# Side-chain changes in a minibinder against L-rhamnose mutarotase

The target is L-rhamnose mutarotase from Actinomycetes.

Target sequence: MTGIVRTARRTRVRPGMAEIYARVHARLPEAVFESLRDAGILSWRIWSIGDELFHVIESTPETEAALERLREIGPVDPEWAALISTLVFEGPGDNELLTPVWGMDTETQWGGEG

Starting binder sequence: NSSSSSEETIEFYYEIFMELLDHFEEGGDLSEDELERYERAFERFLRRLEASGIEDRAERFKEELERFRRRRRN

The predicted pose of the binder on its target:
Amino acid sequence: MTGIVRTARRTRVRPGMAEIYARVHARLPEAVFESLRDAGILSWRIWSIGDELFHVIESTPETEAALERLREIGPVDPEWAALISTLVFEGPGDNELLTPVWGMDTETQWGGEG
Amino acid sequence: NSSSSSEETIEFYYEIFMELLDHFEEGGDLSEDELERYERAFERFLRRLEASGIEDRAERFKEELERFRRRRRN
Repeated sequence: MTGIVRTARRTRVRPGMAEIYARVHARLPEAVFESLRDAGILSWRIWSIGDELFHVIESTPETEAALERLREIGPVDPEWAALISTLVFEGPGDNELLTPVWGMDTETQWGGEG
Repeated sequence: NSSSSSEETIEFYYEIFMELLDHFEEGGDLSEDELERYERAFERFLRRLEASGIEDRAERFKEELERFRRRRRN
């Protein structure tokens, strides 16, 4: 599909924090949601198993630059950002871009990103 | 309104941070970097509680945070 960037990422929470993470993230502040939407996030889903989180994100090609600019300004909601930071694992390889293998929709299939 | 209420959000965060303090007191090794990050987040939230005027929550949280700090020093 033209103009949509799809990525998948694996991140981690600190051991034992997956349930708390789910509760906290279910309460994402409206301003944070709005900032992501305005940056060009079209959809974002998160799944968990154990202490691993798997993200599938669809966005515009401009979204990466927009998010980088937002990071330079600072968190939109410092309280939520501080809370979330106690739950996530931060270290080398903690935000791993996943290699696409295969996809399909109602019209076609493809290898890789498509 | 109710999902975006400042008081409702503070009560939710209080519950979560209290769970975290209990979790770390029960065990689990934390790296020095993790301890610093956690302590900064806890201190930020304590200041938020104090500014909000919810004295019983602020007093209780301060007691638990000081207990966490004592364990860290040992």

None of these binders has been made or assayed, and all structures and effects on binding are computed predictions.

## The faces of the two binder helices

Following E8Y and F12N in trial 1, the target is predicted to be bound less well than by the starting design. In that design, F12 on binder helix 1 rests against target V24 and R27, while binder E8 only grazes R27. The variant cannot be placed reliably on the target, so its contacts are unknown. Loss of the nonpolar ring is a plausible cause, but the two changes cannot be separated. Neither is kept.

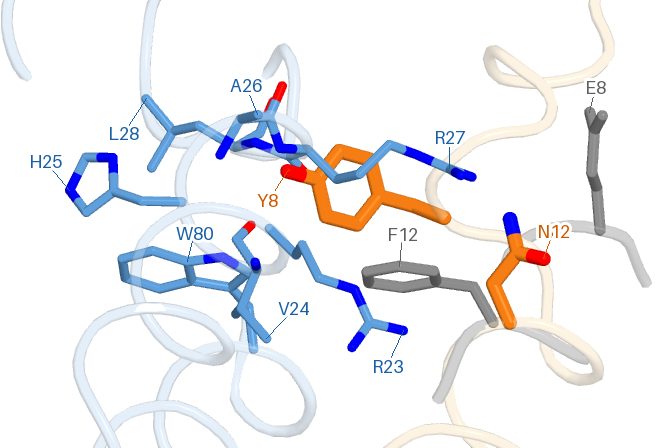
E8Y and F12N are laid onto the earlier design's pose, with old side chains in gray, new ones in orange and target residues, including V24 and R27, in blue. Throughout, dashed lines are the polar contacts of just the one model drawn; the text goes by what most predictions agree on, which may be fewer bonds.

Trial 2 introduces Y38F on helix 2, and the result is an improvement in predicted binding. The tyrosine lies against target R14 and T86 and hydrogen bonds to R14 and the T86 backbone. Phenylalanine keeps the packing without those bonds, which suggests that the hydroxyl does not repay the cost of shedding its water. Elsewhere, binder R44 meets target P78, and binder E19 no longer sits near the like-charged target E19. This variant becomes the current lead.

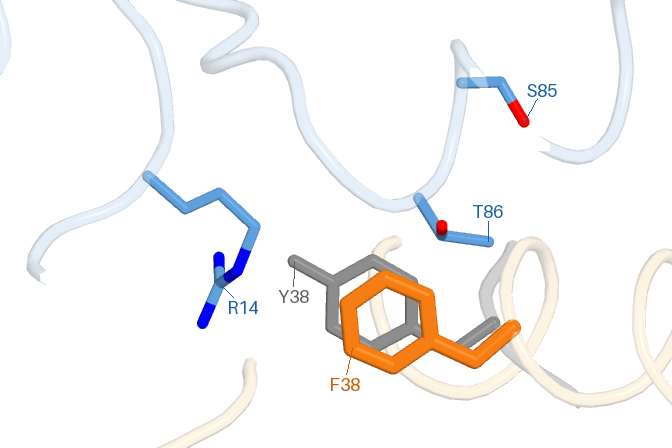
Y38F is shown with target R14, S85 and T86.

Predicted binding, given L20I and A41I in trial 3, rises sharply. On helix 1, binder I20 keeps the leucine's contact with target L87 but loses target M17. On helix 2, the alanine touches only target A82, whereas the larger I41 also reaches T86. A closer nonpolar fit along this target helix may explain the gain, although neither change can be credited alone. Both are carried forward.

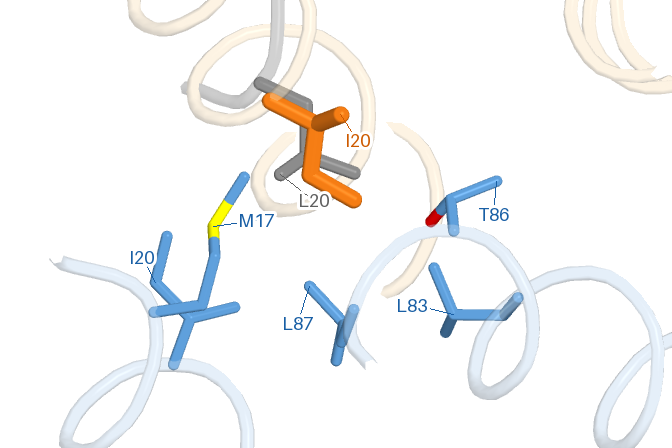
L20I is shown with target M17, I20, L83, T86 and L87.

Following R37K in trial 4, the target is expected to be bound about as well as by the current lead. The arginine on helix 2 hydrogen bonds to target S85 but lies near the positive charge of target R14. Lysine instead forms a salt bridge with target E90. The exchange appears roughly even, and R37 stays.

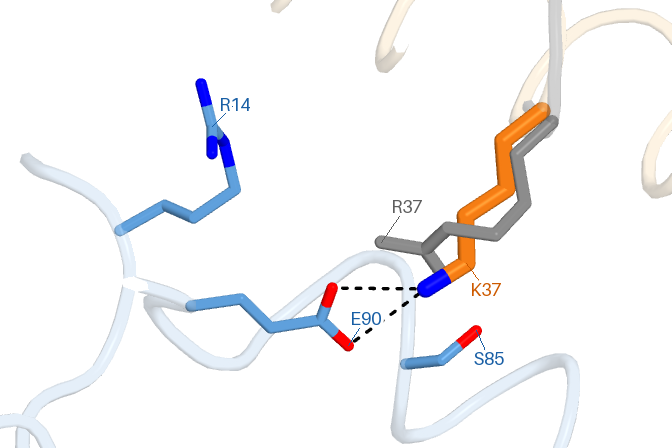
R37K is shown with target R14, S85 and E90.

## Packing around target V24, L83 and T86

Introducing I16Y in trial 5 brings a decline in predicted binding. I16, on binder helix 1, fits among target I20, V24 and L83. Tyrosine keeps these partners and adds target R23, but binder F12 loses its hold on V24 and R27. The larger ring seems to gain contact at its neighbor's expense, and the change is dropped.

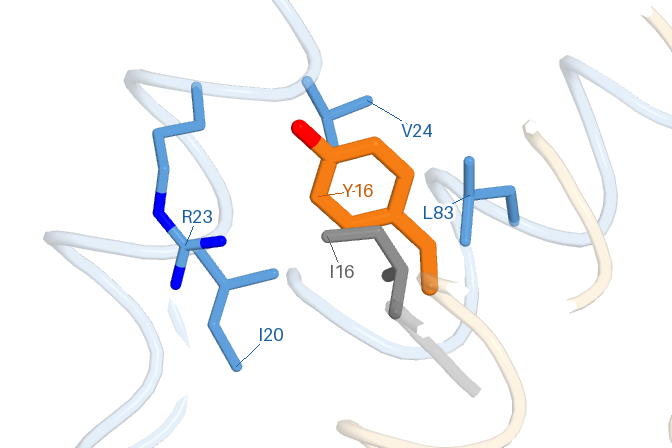
I16Y is shown with target I20, R23, V24 and L83.

With F12Q and F45E in trial 6, computed binding drops steeply. Glutamine makes no lasting contact where F12 covers target V24 and R27, and binder I16 loses target I20. On helix 2, F45 only brushes target E79, while E45 places a negative charge beside that acid. Lost packing and charge repulsion may both contribute. The current lead is unchanged.

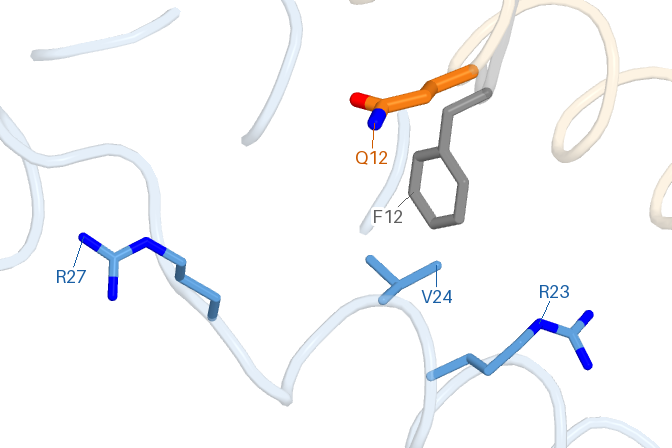
F12Q is shown with target R23, V24 and R27.

After F38S in trial 7, the target is predicted to be bound more weakly than by the current lead. Serine, small and polar, makes no stable contact in place of the ring's packing against target R14 and T86. Binder H23 also loses a hydrogen bond to the backbone of target P15. Binder L30 now leans on R14, apparently without making up the loss, so F38 is retained.

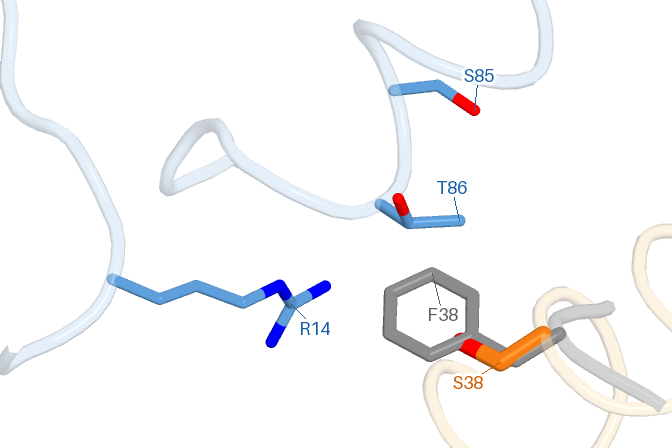
F38S is shown with target R14, S85 and T86.

Trial 8 introduces F17L on helix 1 and yields no real shift in predicted binding. Both side chains pack against target L83, so this contact does not seem to require a ring. Nearby, binder F45 settles against target E79 and L83, while binder Y13 loses target W80. The current lead keeps F17.

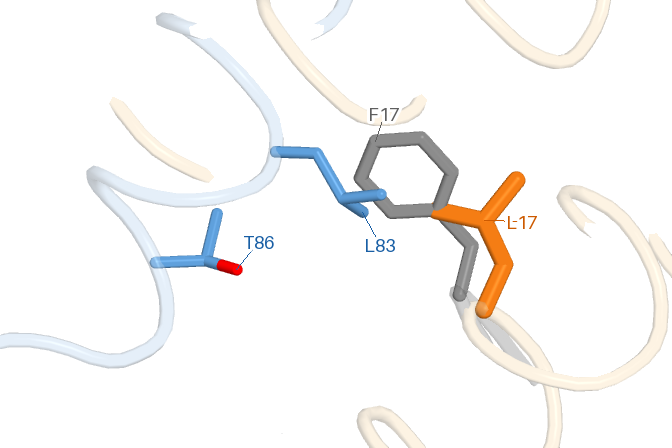
F17L is shown with target L83 and T86.

## The charged edges near target E79 and R14

Modelled binding, given T9R in trial 9, rises. The threonine on helix 1 hardly reaches target R27, whereas the long, positively charged arginine forms salt bridges with target D77 and E79. Binder R48 also regains packing against E79. Pairing a previously little-used position with this acidic patch probably accounts for the gain, and T9R joins the current lead.

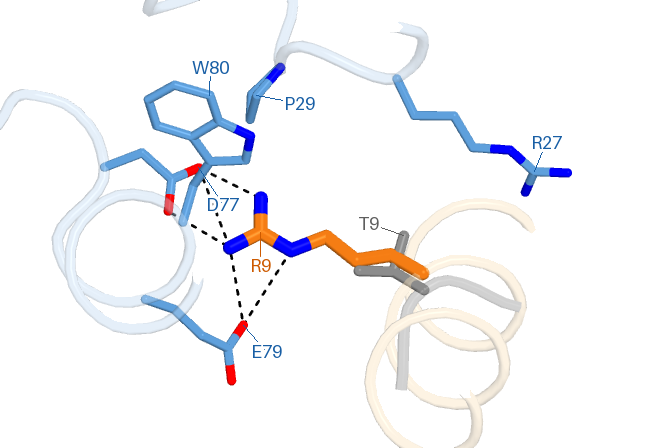
T9R is shown with target R27, P29, D77, E79 and W80.

Following Y13F and E34D in trial 10, the target is predicted to be held about as well as by the current lead. F13 on helix 1 covers target E79, W80 and L83 as the tyrosine does, and the shorter D34 on helix 2 preserves the salt bridge to target R14. A bridge that binder R37 makes with target E90 in the current lead is lost. Both changes conserve the chemistry of their contacts, which fits the outcome, and neither is adopted.

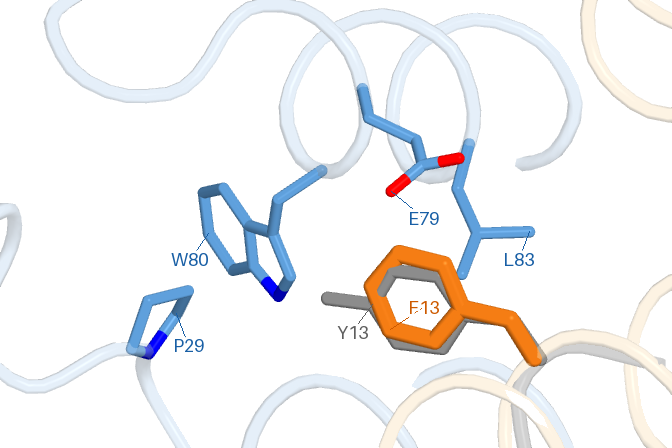
Y13F is shown with target P29, E79, W80 and L83.

Given F17Y and F38R in trial 11, predicted binding stays roughly level. Y17 remains against target L83 and adds a hydrogen bond to its backbone. R38 keeps the packing on target T86 and bonds to its backbone, but trades packing on target R14 for a close approach of like charges. Binder L30 gains contact with R14. Gains and losses may cancel, and the current lead stands.

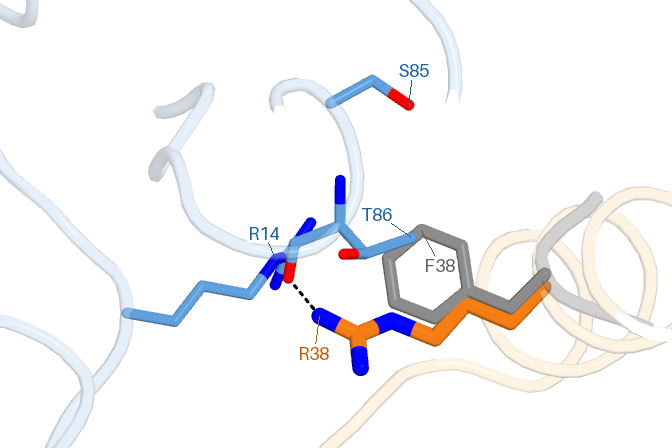
F38R is shown with target R14, S85 and T86.

## Helix 1 opposite target V24 and R27

Introducing I16W in trial 12 produces a large decline in predicted binding. Like tyrosine, tryptophan adds target R23 to the isoleucine's partners, target I20, V24 and L83. Although new contacts appear elsewhere, binder F12 loses target V24, binder R9 loses its bridge to target E79, and binder R37 loses its bond to target S85. Both aromatic replacements suggest that bulk here unsettles the surrounding interface. I16 is kept.

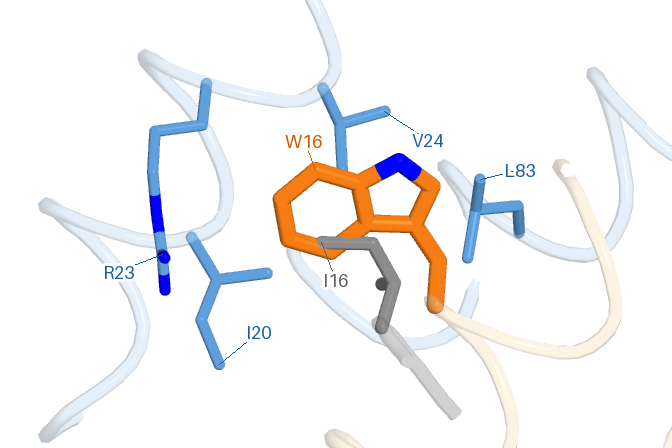
I16W is shown with target I20, R23, V24 and L83.

With F12L and F45L in trial 13, the target is expected to be bound far less well than by the current lead. Neither leucine holds a steady contact, so the packing of F12 against target V24 and R27 disappears, and binder I16 again loses target I20. Since F45 only skims target E79, position 12 is the likelier cause, though an effect of F45L on the binder's own fold cannot be excluded. Both changes are discarded.

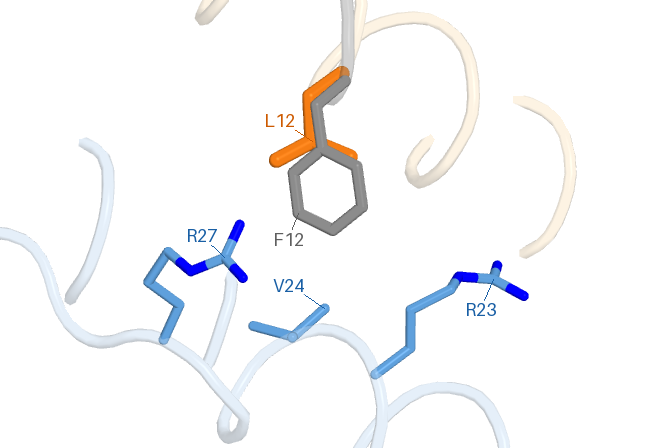
F12L is shown with target R23, V24 and R27.

Trial 14 introduces R9H, and predicted binding declines. The salt bridges to target D77 and E79 give way to glancing contact with target R27 and E79. Histidine is shorter than arginine and mostly uncharged at neutral pH, so, like the original threonine, it probably cannot engage the acidic patch. R9 stays.

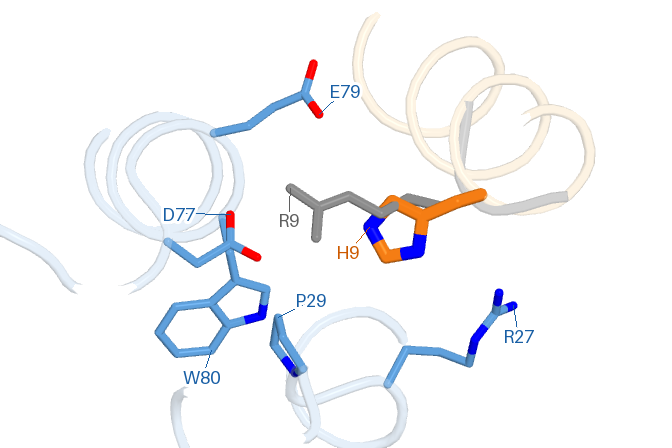
R9H is shown with target R27, P29, D77, E79 and W80.

## The target segment from R14 to R23

Computed binding, given E19T and F38L in trial 15, falls sharply. Binder E19 on helix 1 forms a salt bridge with target R23, whereas threonine merely grazes target I20. Leucine at position 38 keeps target T86 but loses R14, and binder F12 loses target R27. Weakened contacts on both helices may add up, with the share of each change unresolved. Neither is kept.

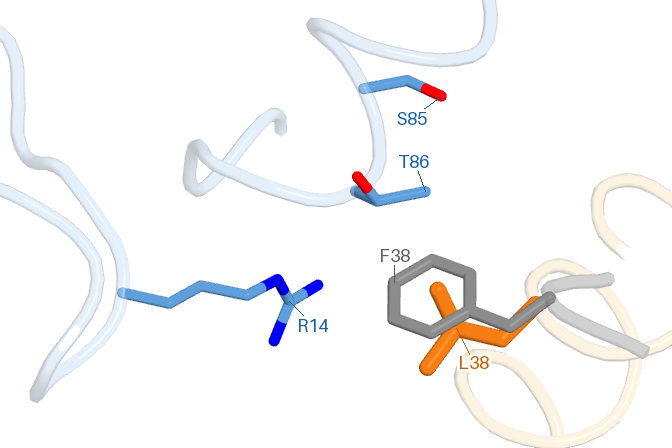
F38L is shown with target R14, S85 and T86.

Following H23F and L30Y in trial 16, the target is predicted to be bound worse than by the current lead. At the end of helix 1, F23 still rests on target G16 and M17 but cannot make the histidine's hydrogen bond to the target P15 backbone. In the binder's loop, L30 is only marginally in touch with target R14, as is Y30 with R14 and M17. The missing bond is a possible cause, though it is not isolated here. The changes are not adopted.

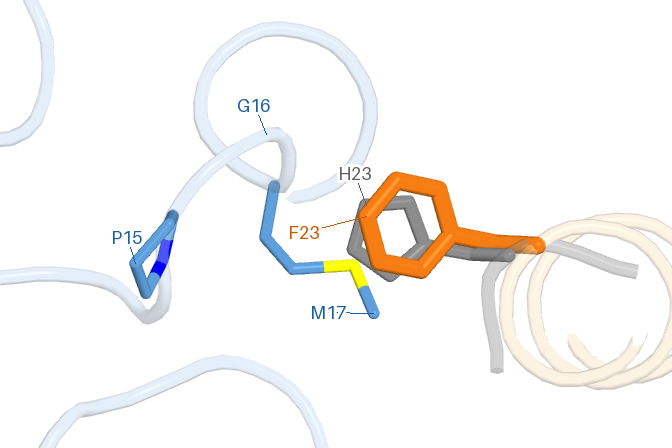
H23F is shown with target P15, G16 and M17.

## The whole interface

The best design is that of trial 9, which carries T9R, L20I, Y38F and A41I and is predicted to bind far better than the starting design. Its interface is modelled with confidence.

Final binder sequence: NSSSSSEERIEFYYEIFMEILDHFEEGGDLSEDELERFERIFERFLRRLEASGIEDRAERFKEELERFRRRRRN

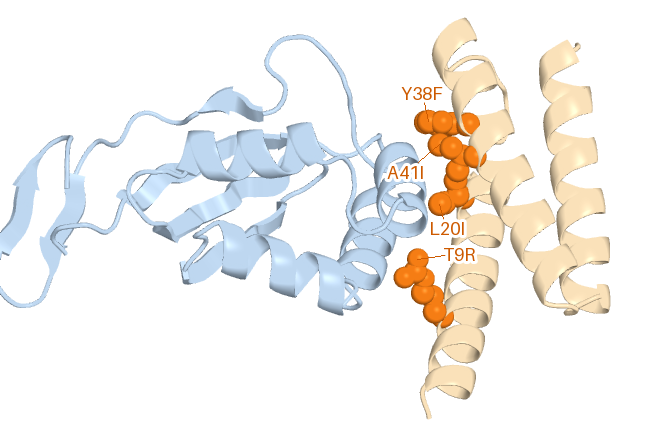
The final complex is shown with the target in pale blue, the binder in pale orange and the side chains that differ from the start as orange spheres.

The predictions favor a nonpolar center on binder helix 1. It consists of F12 against target V24 and R27, a compact I16 among target I20, V24 and L83, and binder I20 against target L87. Tyrosine or phenylalanine suits position 13, and phenylalanine or leucine suits position 17. On helix 2, they favor F38 across target R14 and T86, and I41 across target A82 and T86.

Around this center, the favored design pairs opposite charges: binder R9 with target D77 and E79, binder R48 with target E79, binder E19 with target R23, an acid at binder position 34 with target R14, and a basic residue at 37 with target E90. Binder H23 bonds to the target P15 backbone and, with binder F24, covers target M17.

The predictions disfavor large rings at position 16, serine at 38 and a shorter, uncharged residue at 9. Every variant lacking F12 also fares worse, although each carries a second change. With the same caveat, they argue against giving up the E19 salt bridge or the H23 hydrogen bond, and against placing an acid beside target E79.